# Side-chain changes in a minibinder against a Paramecium trafficking protein particle complex subunit

The target was a trafficking protein particle complex subunit from Paramecium.

Target sequence: MKNTIKYICLLDSKNVPIICRNYENFDEAYIELTINTQCDLIDLAYQISPNNGYMGQIGIMNELKIFGFMSMTENKIIMICTKEEKRPKDLLKQIYDLYKSYILNPFFEEKNLQDLLKKIDDCVNAYNYNDE

Starting binder sequence: GEFEEEEEEMVRMMSEFFINLAIRDGIMTPEELKKMLKEIVKEIKEFFEEFEKIEEESGGSPDSKKEREIMIEKGEHRITKKKLKEMAEFKKKQ

Predicted starting complex, target first:
């Protein structure tokens, strides 16, 4: 079992968390501070260079890496993973595509948030168990 | 030094981050970018030199691994945020 993905947070354009998945049992107060810090950095970077998409590694935490993604609608995805993680861009893109299907489909209702959460967890679990 | 691996990772991460940021929007000339990257490397080196000195004066405290990791995280954040603010001011002057 790889278990390289430790935390995922998807936020709206006002930096309010929409989805937070804690796979490593991080202290919630500590992780909330970390996420707020990274959001501030992303906003400053976007102010300088307003480009969307995968931002690469934006920080470190303990011995973990923090990766960022900014959508065209100013949604943010922040992902914390181990050094062994080889394809953070691919996973962030998959998570964003899942989220896009959620918000752009007029037949989705708020009760579908649990379905989206399950799909994200399934994606992460498949990613963590796939050694290839 | 004792933190050579952490220092190298921080230099690599910040260099890649700021190179990509500066190139995407054409904010800086090559000379300006080179100067900024040298300043970043210098600040990272000074951070780890100060940090290493504090660790030696503290006698390499036994349960300080977690404190060390937090201080490195704070140092990285401080340097990155400082340089982002400097870039934002630089862009305003253009």
């Amino acid at each position: 079992m790889k278990n390289t993905i430790k935390y995922i947070c998807l936020l709206d354009s006002k930096n309010v968390p929409i989805i937070c998945r804690n796979y490593e049992n991080f202290d919630e107060a500590y992780i909330e501070l970390t996420i707020n810090t990274q959001c501030d950095l992303i906003d400053l970077a976007y102010q300088i260079s307003p480009n969307n998409g995968y931002m690469g590694q934006i920080g470190i935490m303990n011995e973990l890496k923090i990766f960022g993604f900014m959508s065209m609608t100013e949604n943010k995805i922040i992902m914390i993973c181990t050094k062994e993680e080889k394809r953070p861009k691919d996973l962030l893109k998959q998570i964003y595509d899942l989220y896009k299907s959620y918000i752009l489909n007029p037949f989705f209702e708020e009760k579908n948030l649990q379905d989206l959460l399950k799909k994200i967890d399934d994606c992460v679990n498949a990613y963590n168990y796939n050694d290839e | 030094g004792e933190f050579e691996e952490e220092e190298e990772e921080m230099v690599r991460m910040m260099s890649e981050f700021f190179i990509n940021l500066a190139i995407r929007d054409g904010i800086m000339t090559p000379e300006e970018l080179k100067k900024m990257l040298k300043e970043i490397v210098k600040e990272i080196k000074e951070f780890f030199e100060e940090f290493e000195k504090i660790e030696e004066e503290s006698g390499g405290s036994p349960d300080s691994k977690k404190e060390r990791e937090i201080m490195i995280e704070k140092g990285e954040h401080r340097i990155t945020k400082k340089k982002l603010k400097e870039m934002a001011e630089f862009k305003k002057k253009q």

All structures and changes in binding came from computed predictions of each variant's interface, and none was measured.

## E9L

The change E9L, in the binder's first helix, lowered predicted affinity. It replaced an acidic side chain with a hydrophobic one, but neither version could be placed reliably on the target, so no contacts explained the result. The starting design remained the current lead.

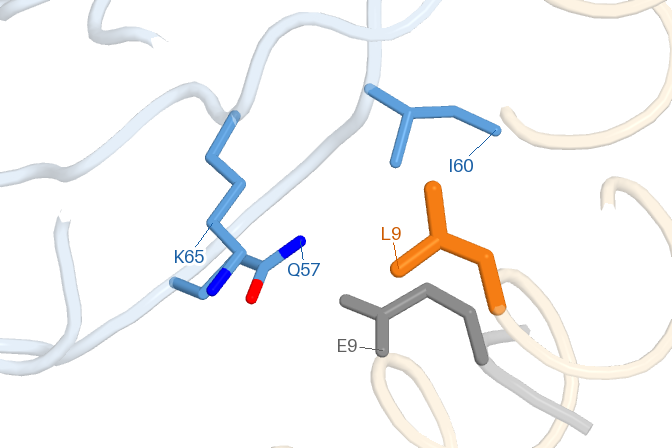
E9L near target Gln57, Ile60 and Lys65, with the old side chain in gray, the new one in orange and target residues in blue. Each close-up shows one of several predicted models, with close polar atoms joined by dashes; the text goes by what most predictions agree on, which may be fewer bonds.

## D25R

Predicted affinity also fell with D25R, which reversed a charge in a binder loop. The binding orientation was still uncertain, leaving no structural account of the loss, and Asp25 was retained.

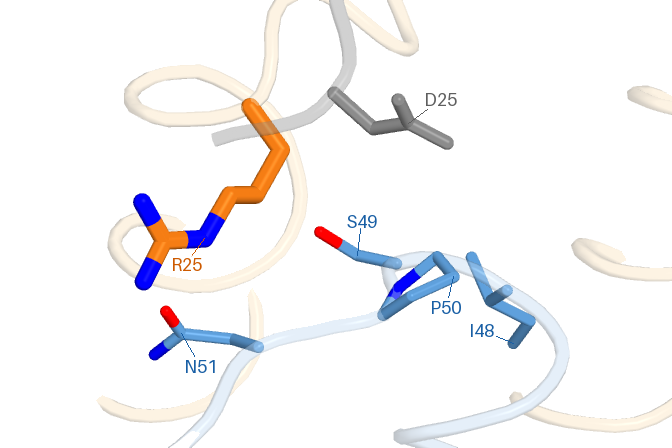
D25R beside target Ile48, Ser49, Pro50 and Asn51.

## E73Q

With E73Q, in the third helix, the modelled interface improved. The binder now took a defined position, in which Gln73 hydrogen-bonded to target Tyr30 and Thr34. Glutamine is about the size of glutamate, but its neutral amide can donate as well as accept hydrogen bonds, which may have suited these hydroxyl-bearing residues. This mutant became the current lead.

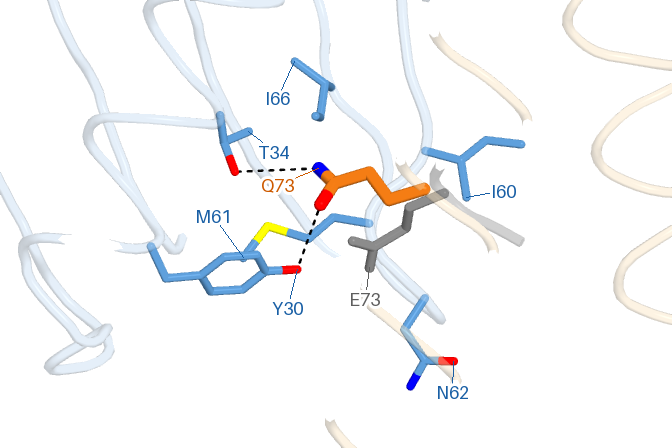
E73Q among target residues including Tyr30, Thr34 and Ile60.

## F17K+D25H

The double mutant F17K+D25H showed a steep fall in predicted affinity. In the current lead, Phe17 of the first helix rested against target Ile58, while Asp25 in the loop touched and hydrogen-bonded to target Ser49. The mutant had no reliable placement. A charge beside Ile58, disruption of the serine bond or both could have been responsible, and neither change was kept.

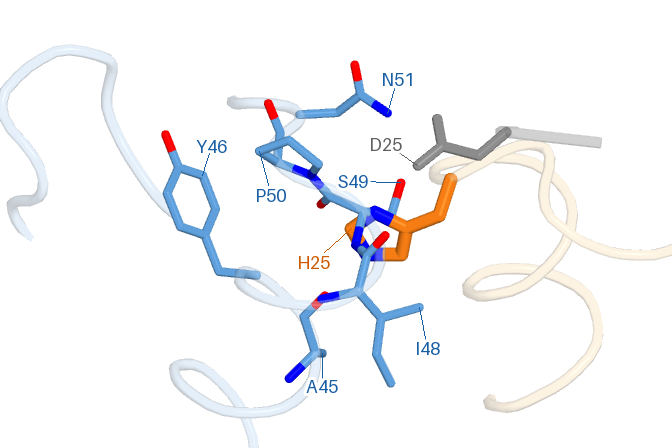
D25H, with the mutant laid onto the earlier design's pose, near target Ile48, Ser49 and Asn51.

## R24Q+K91W

The modelled interface deteriorated sharply with R24Q+K91W. Binder Arg24, in the first helix, had only grazed target Ser49 and Asn51, whereas Lys91, in the third, had hydrogen-bonded to the backbone of target Ile48. After the changes, the complex could no longer be modelled with confidence. A bulky indole may have been a poor substitute for lysine's flexible donor, but the effects were not separated. The pair was discarded.

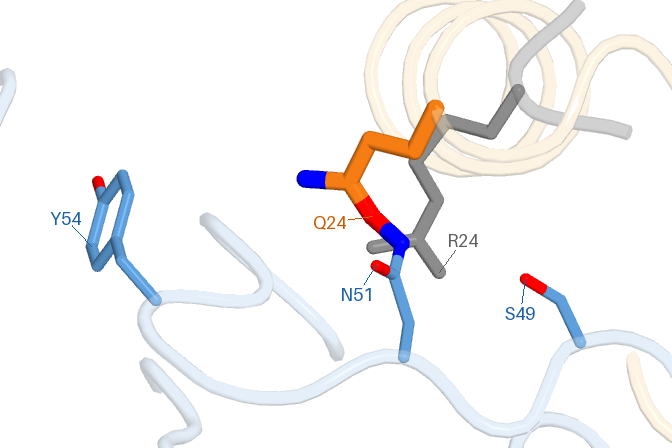
R24Q with target Ser49, Asn51 and Tyr54.

## M13H

M13H reduced predicted affinity and was not adopted. Met13, in the binder's first helix, had lain across target Gln57, Gly59 and Ile60, and with histidine the binder's orientation became uncertain. Glycine leaves room on the face of a strand, which a flexible, nonpolar methionine probably filled better than a rigid, polar ring.

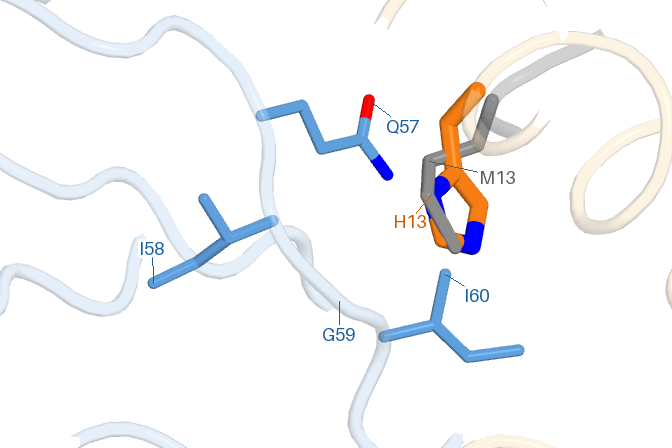
M13H against target Gln57, Ile58, Gly59 and Ile60.

## E9L in the E73Q background

Tested again, now alongside Gln73, E9L made predicted affinity fall. Binder Glu9 had made only marginal contact with target Gln57, Ile60 and Lys65, yet the leucine mutant lacked a dependable binding mode. Lost attraction to Lys65 was a possible cause, although such light contacts explained little. Glu9 stayed.

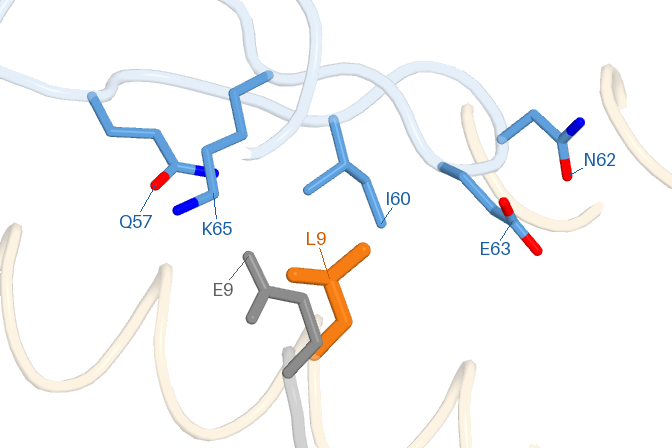
E9L near target residues including Gln57, Ile60 and Lys65.

## E76Q

Predicted affinity rose with E76Q, in the third helix. Binder Glu76 had leaned on target Ile60, whereas Gln76 hydrogen-bonded to the backbone of target Ile58. An amide can donate to a strand's carbonyl oxygen and a carboxylate cannot, a plausible source of the gain. Elsewhere, binder Lys66 came against target Tyr30, and target Asp40 gained a hydrogen bond from binder His77 and a salt bridge from binder Lys81. E76Q joined E73Q in the current lead.

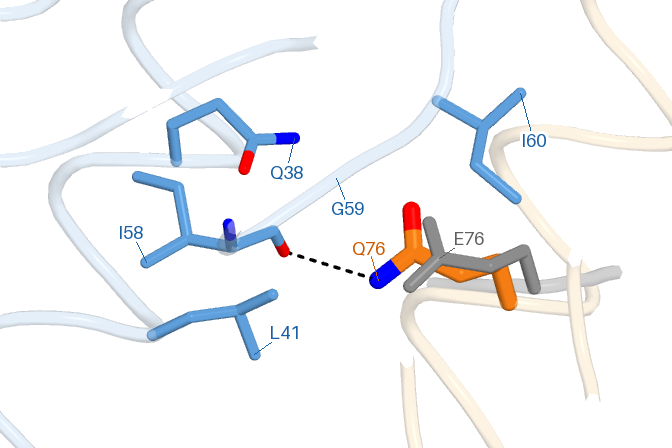
E76Q with target Gln38, Leu41, Ile58, Gly59 and Ile60.

## K66L+T80M

K66L+T80M, both in the third helix, improved the modelled interface greatly. Binder Lys66 had formed a salt bridge with target Asp27 and touched Tyr30; Leu66 gave up the charge pairing but lay against both residues. Binder Met80 contacted target Leu41, as Thr80 had, with a longer and less polar side chain.

Other contacts shifted too. Binder Gln76 settled against target Gly59 and Ile60, and binder Lys91 against target Ile48. The hydrogen bonds from binder Glu9 to target Gln57 and from binder Gln73 to target Tyr30 disappeared, as did the contact of binder Met10 with target Ile60. Better hydrophobic coverage of Tyr30 or Leu41 may have outweighed these losses, though neither change could be credited alone. Both were carried forward.

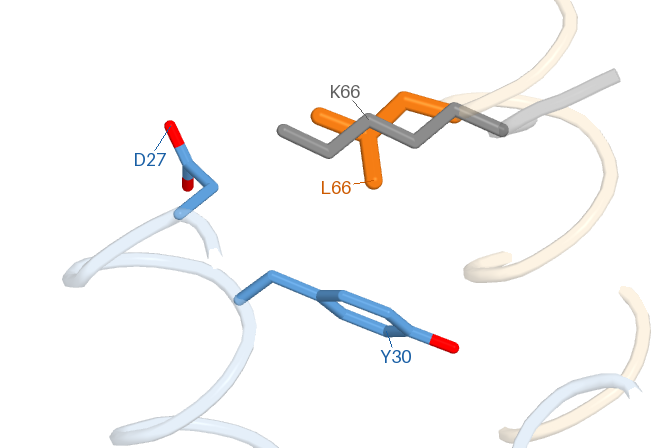
K66L beside target Asp27 and Tyr30.

## K81A

K81A left predicted affinity essentially unchanged. Lys81, in the binder's third helix, had paired with target Asp40 and lain along Leu44, while alanine only brushed target Leu41 and Leu44. Binder Lys85 picked up contact with Leu44, and binder Ala88 lost its contact with target Ile48. The salt bridge appeared dispensable, perhaps because exposed charge pairs contribute little in water. With no gain, the current lead kept Lys81.

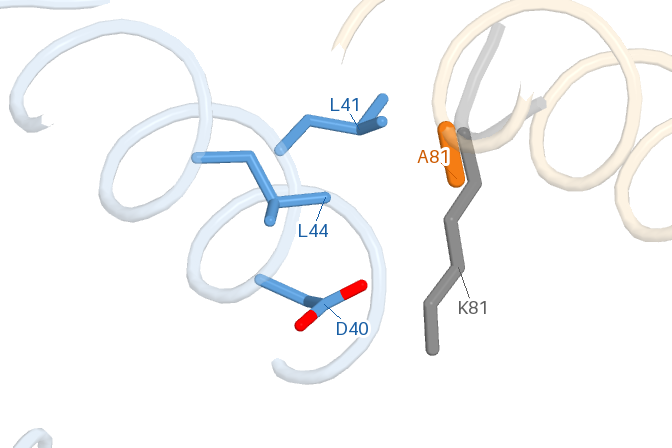
K81A with target Asp40, Leu41 and Leu44.

## M13N

A large drop in predicted affinity followed M13N. Binder Asn13 hydrogen-bonded to target Gln57 and still touched Gly59 and Ile60, the residues methionine had covered. However, binder Gln76 lost its contact with Gly59 and its backbone hydrogen bond, by then made to Ile60, and binder Leu21 parted from target Ser49. The new polar bond apparently could not replace methionine's nonpolar bulk, and Met13 was retained.

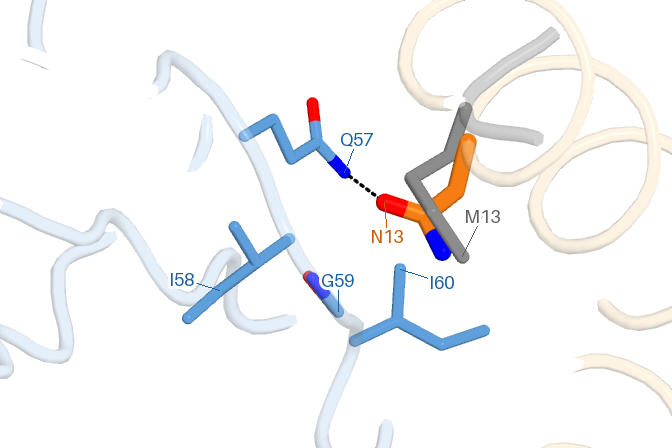
M13N over target Gln57, Ile58, Gly59 and Ile60.

## D25S+E69T

The modelled interface held about level with D25S+E69T. In the binder loop, Ser25 touched target Ile48 and lacked aspartate's hydrogen bond to target Ser49. In the third helix, Thr69 kept glutamate's contact with target Asn62 but not its hydrogen bond.

Binder Gln73 shifted from target Thr34 onto Tyr30, hydrogen-bonding to it and to the backbone of target Ile60. Binder Leu21 and Leu66 lost contact with target Ser49 and Asp27, respectively. These gains and losses may have cancelled, and the pair was not adopted.

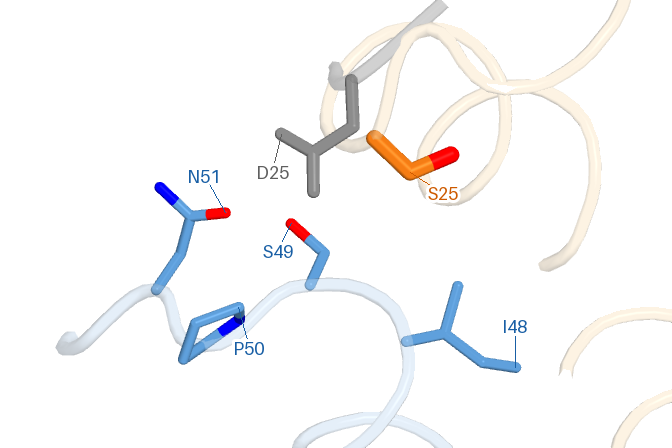
D25S beside target Ile48, Ser49, Pro50 and Asn51.

## E6Q+H77Y

E6Q+H77Y raised predicted affinity. In the binder's first helix, Glu6 had had no consistent partner, and Gln6 only skimmed target Asn62. In the third, Tyr77 reproduced histidine's contacts with target Thr37, Asp40 and Leu41, including the hydrogen bond to Asp40. Binder Gln73 lost contact with target Thr34. A larger ring may have covered the patch more fully, or removing a negative charge may have helped, but the contacts did not settle the question. Both changes entered the current lead.

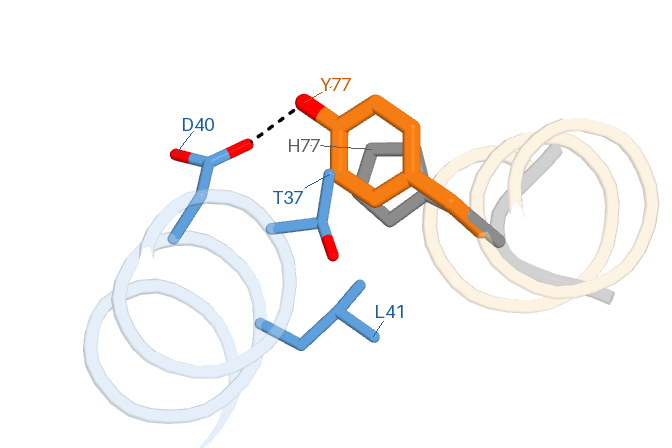
H77Y against target Thr37, Asp40 and Leu41.

## M13V+I27L

With M13V+I27L, the modelled interface deteriorated. Binder Val13 still reached target Gln57, Gly59 and Ile60, but binder Gln76 no longer rested on Ile60. In the binder loop, Ile27 had sat against target Ile48, which Leu27 scarcely reached. Both changes preserved hydrophobic character, suggesting that shape mattered at one or both positions. Neither was kept.

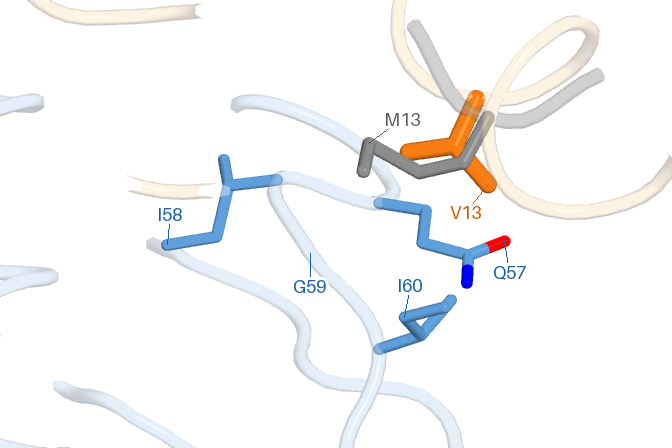
M13V with target Gln57, Ile58, Gly59 and Ile60.

## F17M+L66I

Predicted affinity fell for F17M+L66I. The contact between binder Phe17 and target Ile58 gave way to a faint one between Met17 and target Ala45. Binder Ile66 held target Tyr30 but, unlike leucine, missed Asp27, and binder Gln76 drew away from target Gly59. Loss of the aromatic ring or the altered branching at position 66 could each have loosened the fit. The current lead was unchanged.

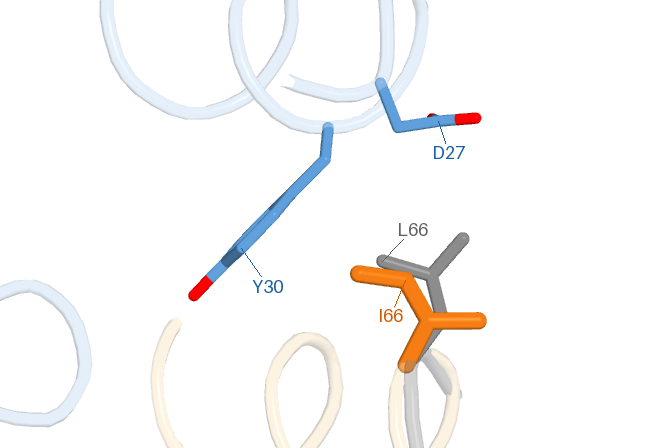
L66I beside target Asp27 and Tyr30.

## E16N

E16N made no appreciable difference to predicted affinity. Neither glutamate nor asparagine at this position in the first helix engaged the target consistently, which probably explained the tolerance. Glu16 was retained.

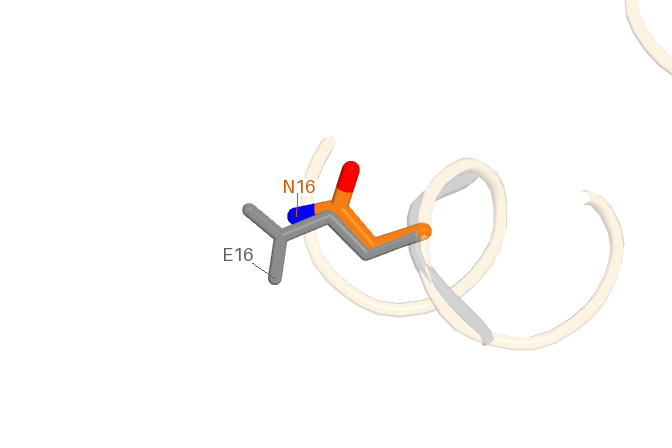
E16N, with no target residue close enough to be drawn.

## M13N in the E6Q+H77Y background

Repeated in the current lead, M13N again caused predicted affinity to fall steeply. Binder Asn13 touched target Gln57 and Gly59 and hydrogen-bonded to Gln57, but lacked methionine's contact with target Ile60. Binder Met10 met Ile60 instead, without rescuing the mutant, which was discarded. Together with the histidine and valine mutants, this was consistent with a preference for a long, nonpolar side chain at position 13.

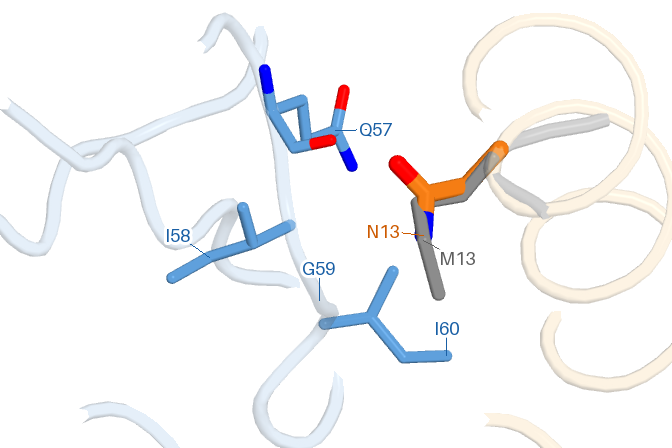
M13N near target Gln57, Ile58, Gly59 and Ile60.

## E6Q+K66L+E73Q+E76Q+H77Y+T80M

The best design overall was the lead obtained with E6Q+H77Y, which also carried E73Q, E76Q and K66L+T80M. Its predicted affinity was far above that of the starting design, and its interface was modelled with confidence.

Final binder sequence: GEFEEQEEEMVRMMSEFFINLAIRDGIMTPEELKKMLKEIVKEIKEFFEEFEKIEEESGGSPDSKLEREIMIQKGQYRIMKKKLKEMAEFKKKQ

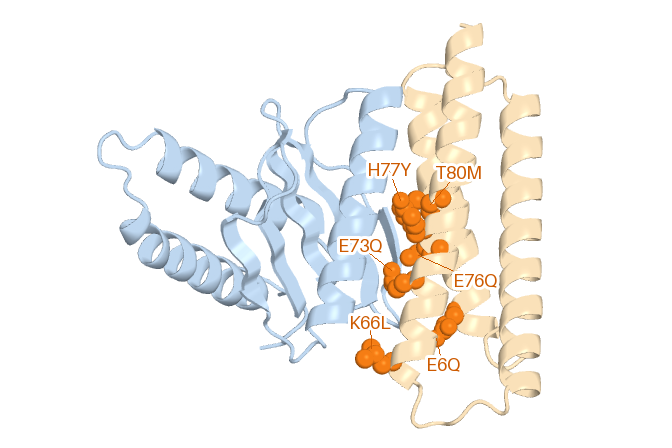
The whole final complex, with the target in pale blue, the binder in pale orange and side chains that differ from the start as orange spheres.

## What the predictions favored

Along the target strand from Ile58 to Ile60, the predictions favored nonpolar cover from binder Met13 and Phe17, together with a neutral amide at position 76 that bonded to the backbone. Glutamine was also preferred to glutamate at binder position 73, although it had no steady contact in the final complex.

On the target's helical surface, they favored hydrophobic and aromatic binder side chains: Leu66 and Ile70 on Tyr30, Tyr77 across Thr37, Asp40 and Leu41, and Met80 and Leu84 on Leu41. Target Ile48 was surrounded by binder Leu21, Ile27, Leu84, Met87 and Ala88, with Lys91 bonding to its backbone. Support for these assignments came from paired changes or the final model alone.

The clearest thing to avoid was a polar residue at binder position 13. Leucine at 9 and arginine at 25 were also disfavored, as were the paired changes that replaced Phe17, Ile27 or Lys91. Binder Glu16, the Lys81 salt bridge and the hydrogen bonds of Asp25 and Glu69 could be given up at little predicted cost. Overall, the predictions favored well-fitted nonpolar surfaces and neutral hydrogen-bond donors over salt bridges.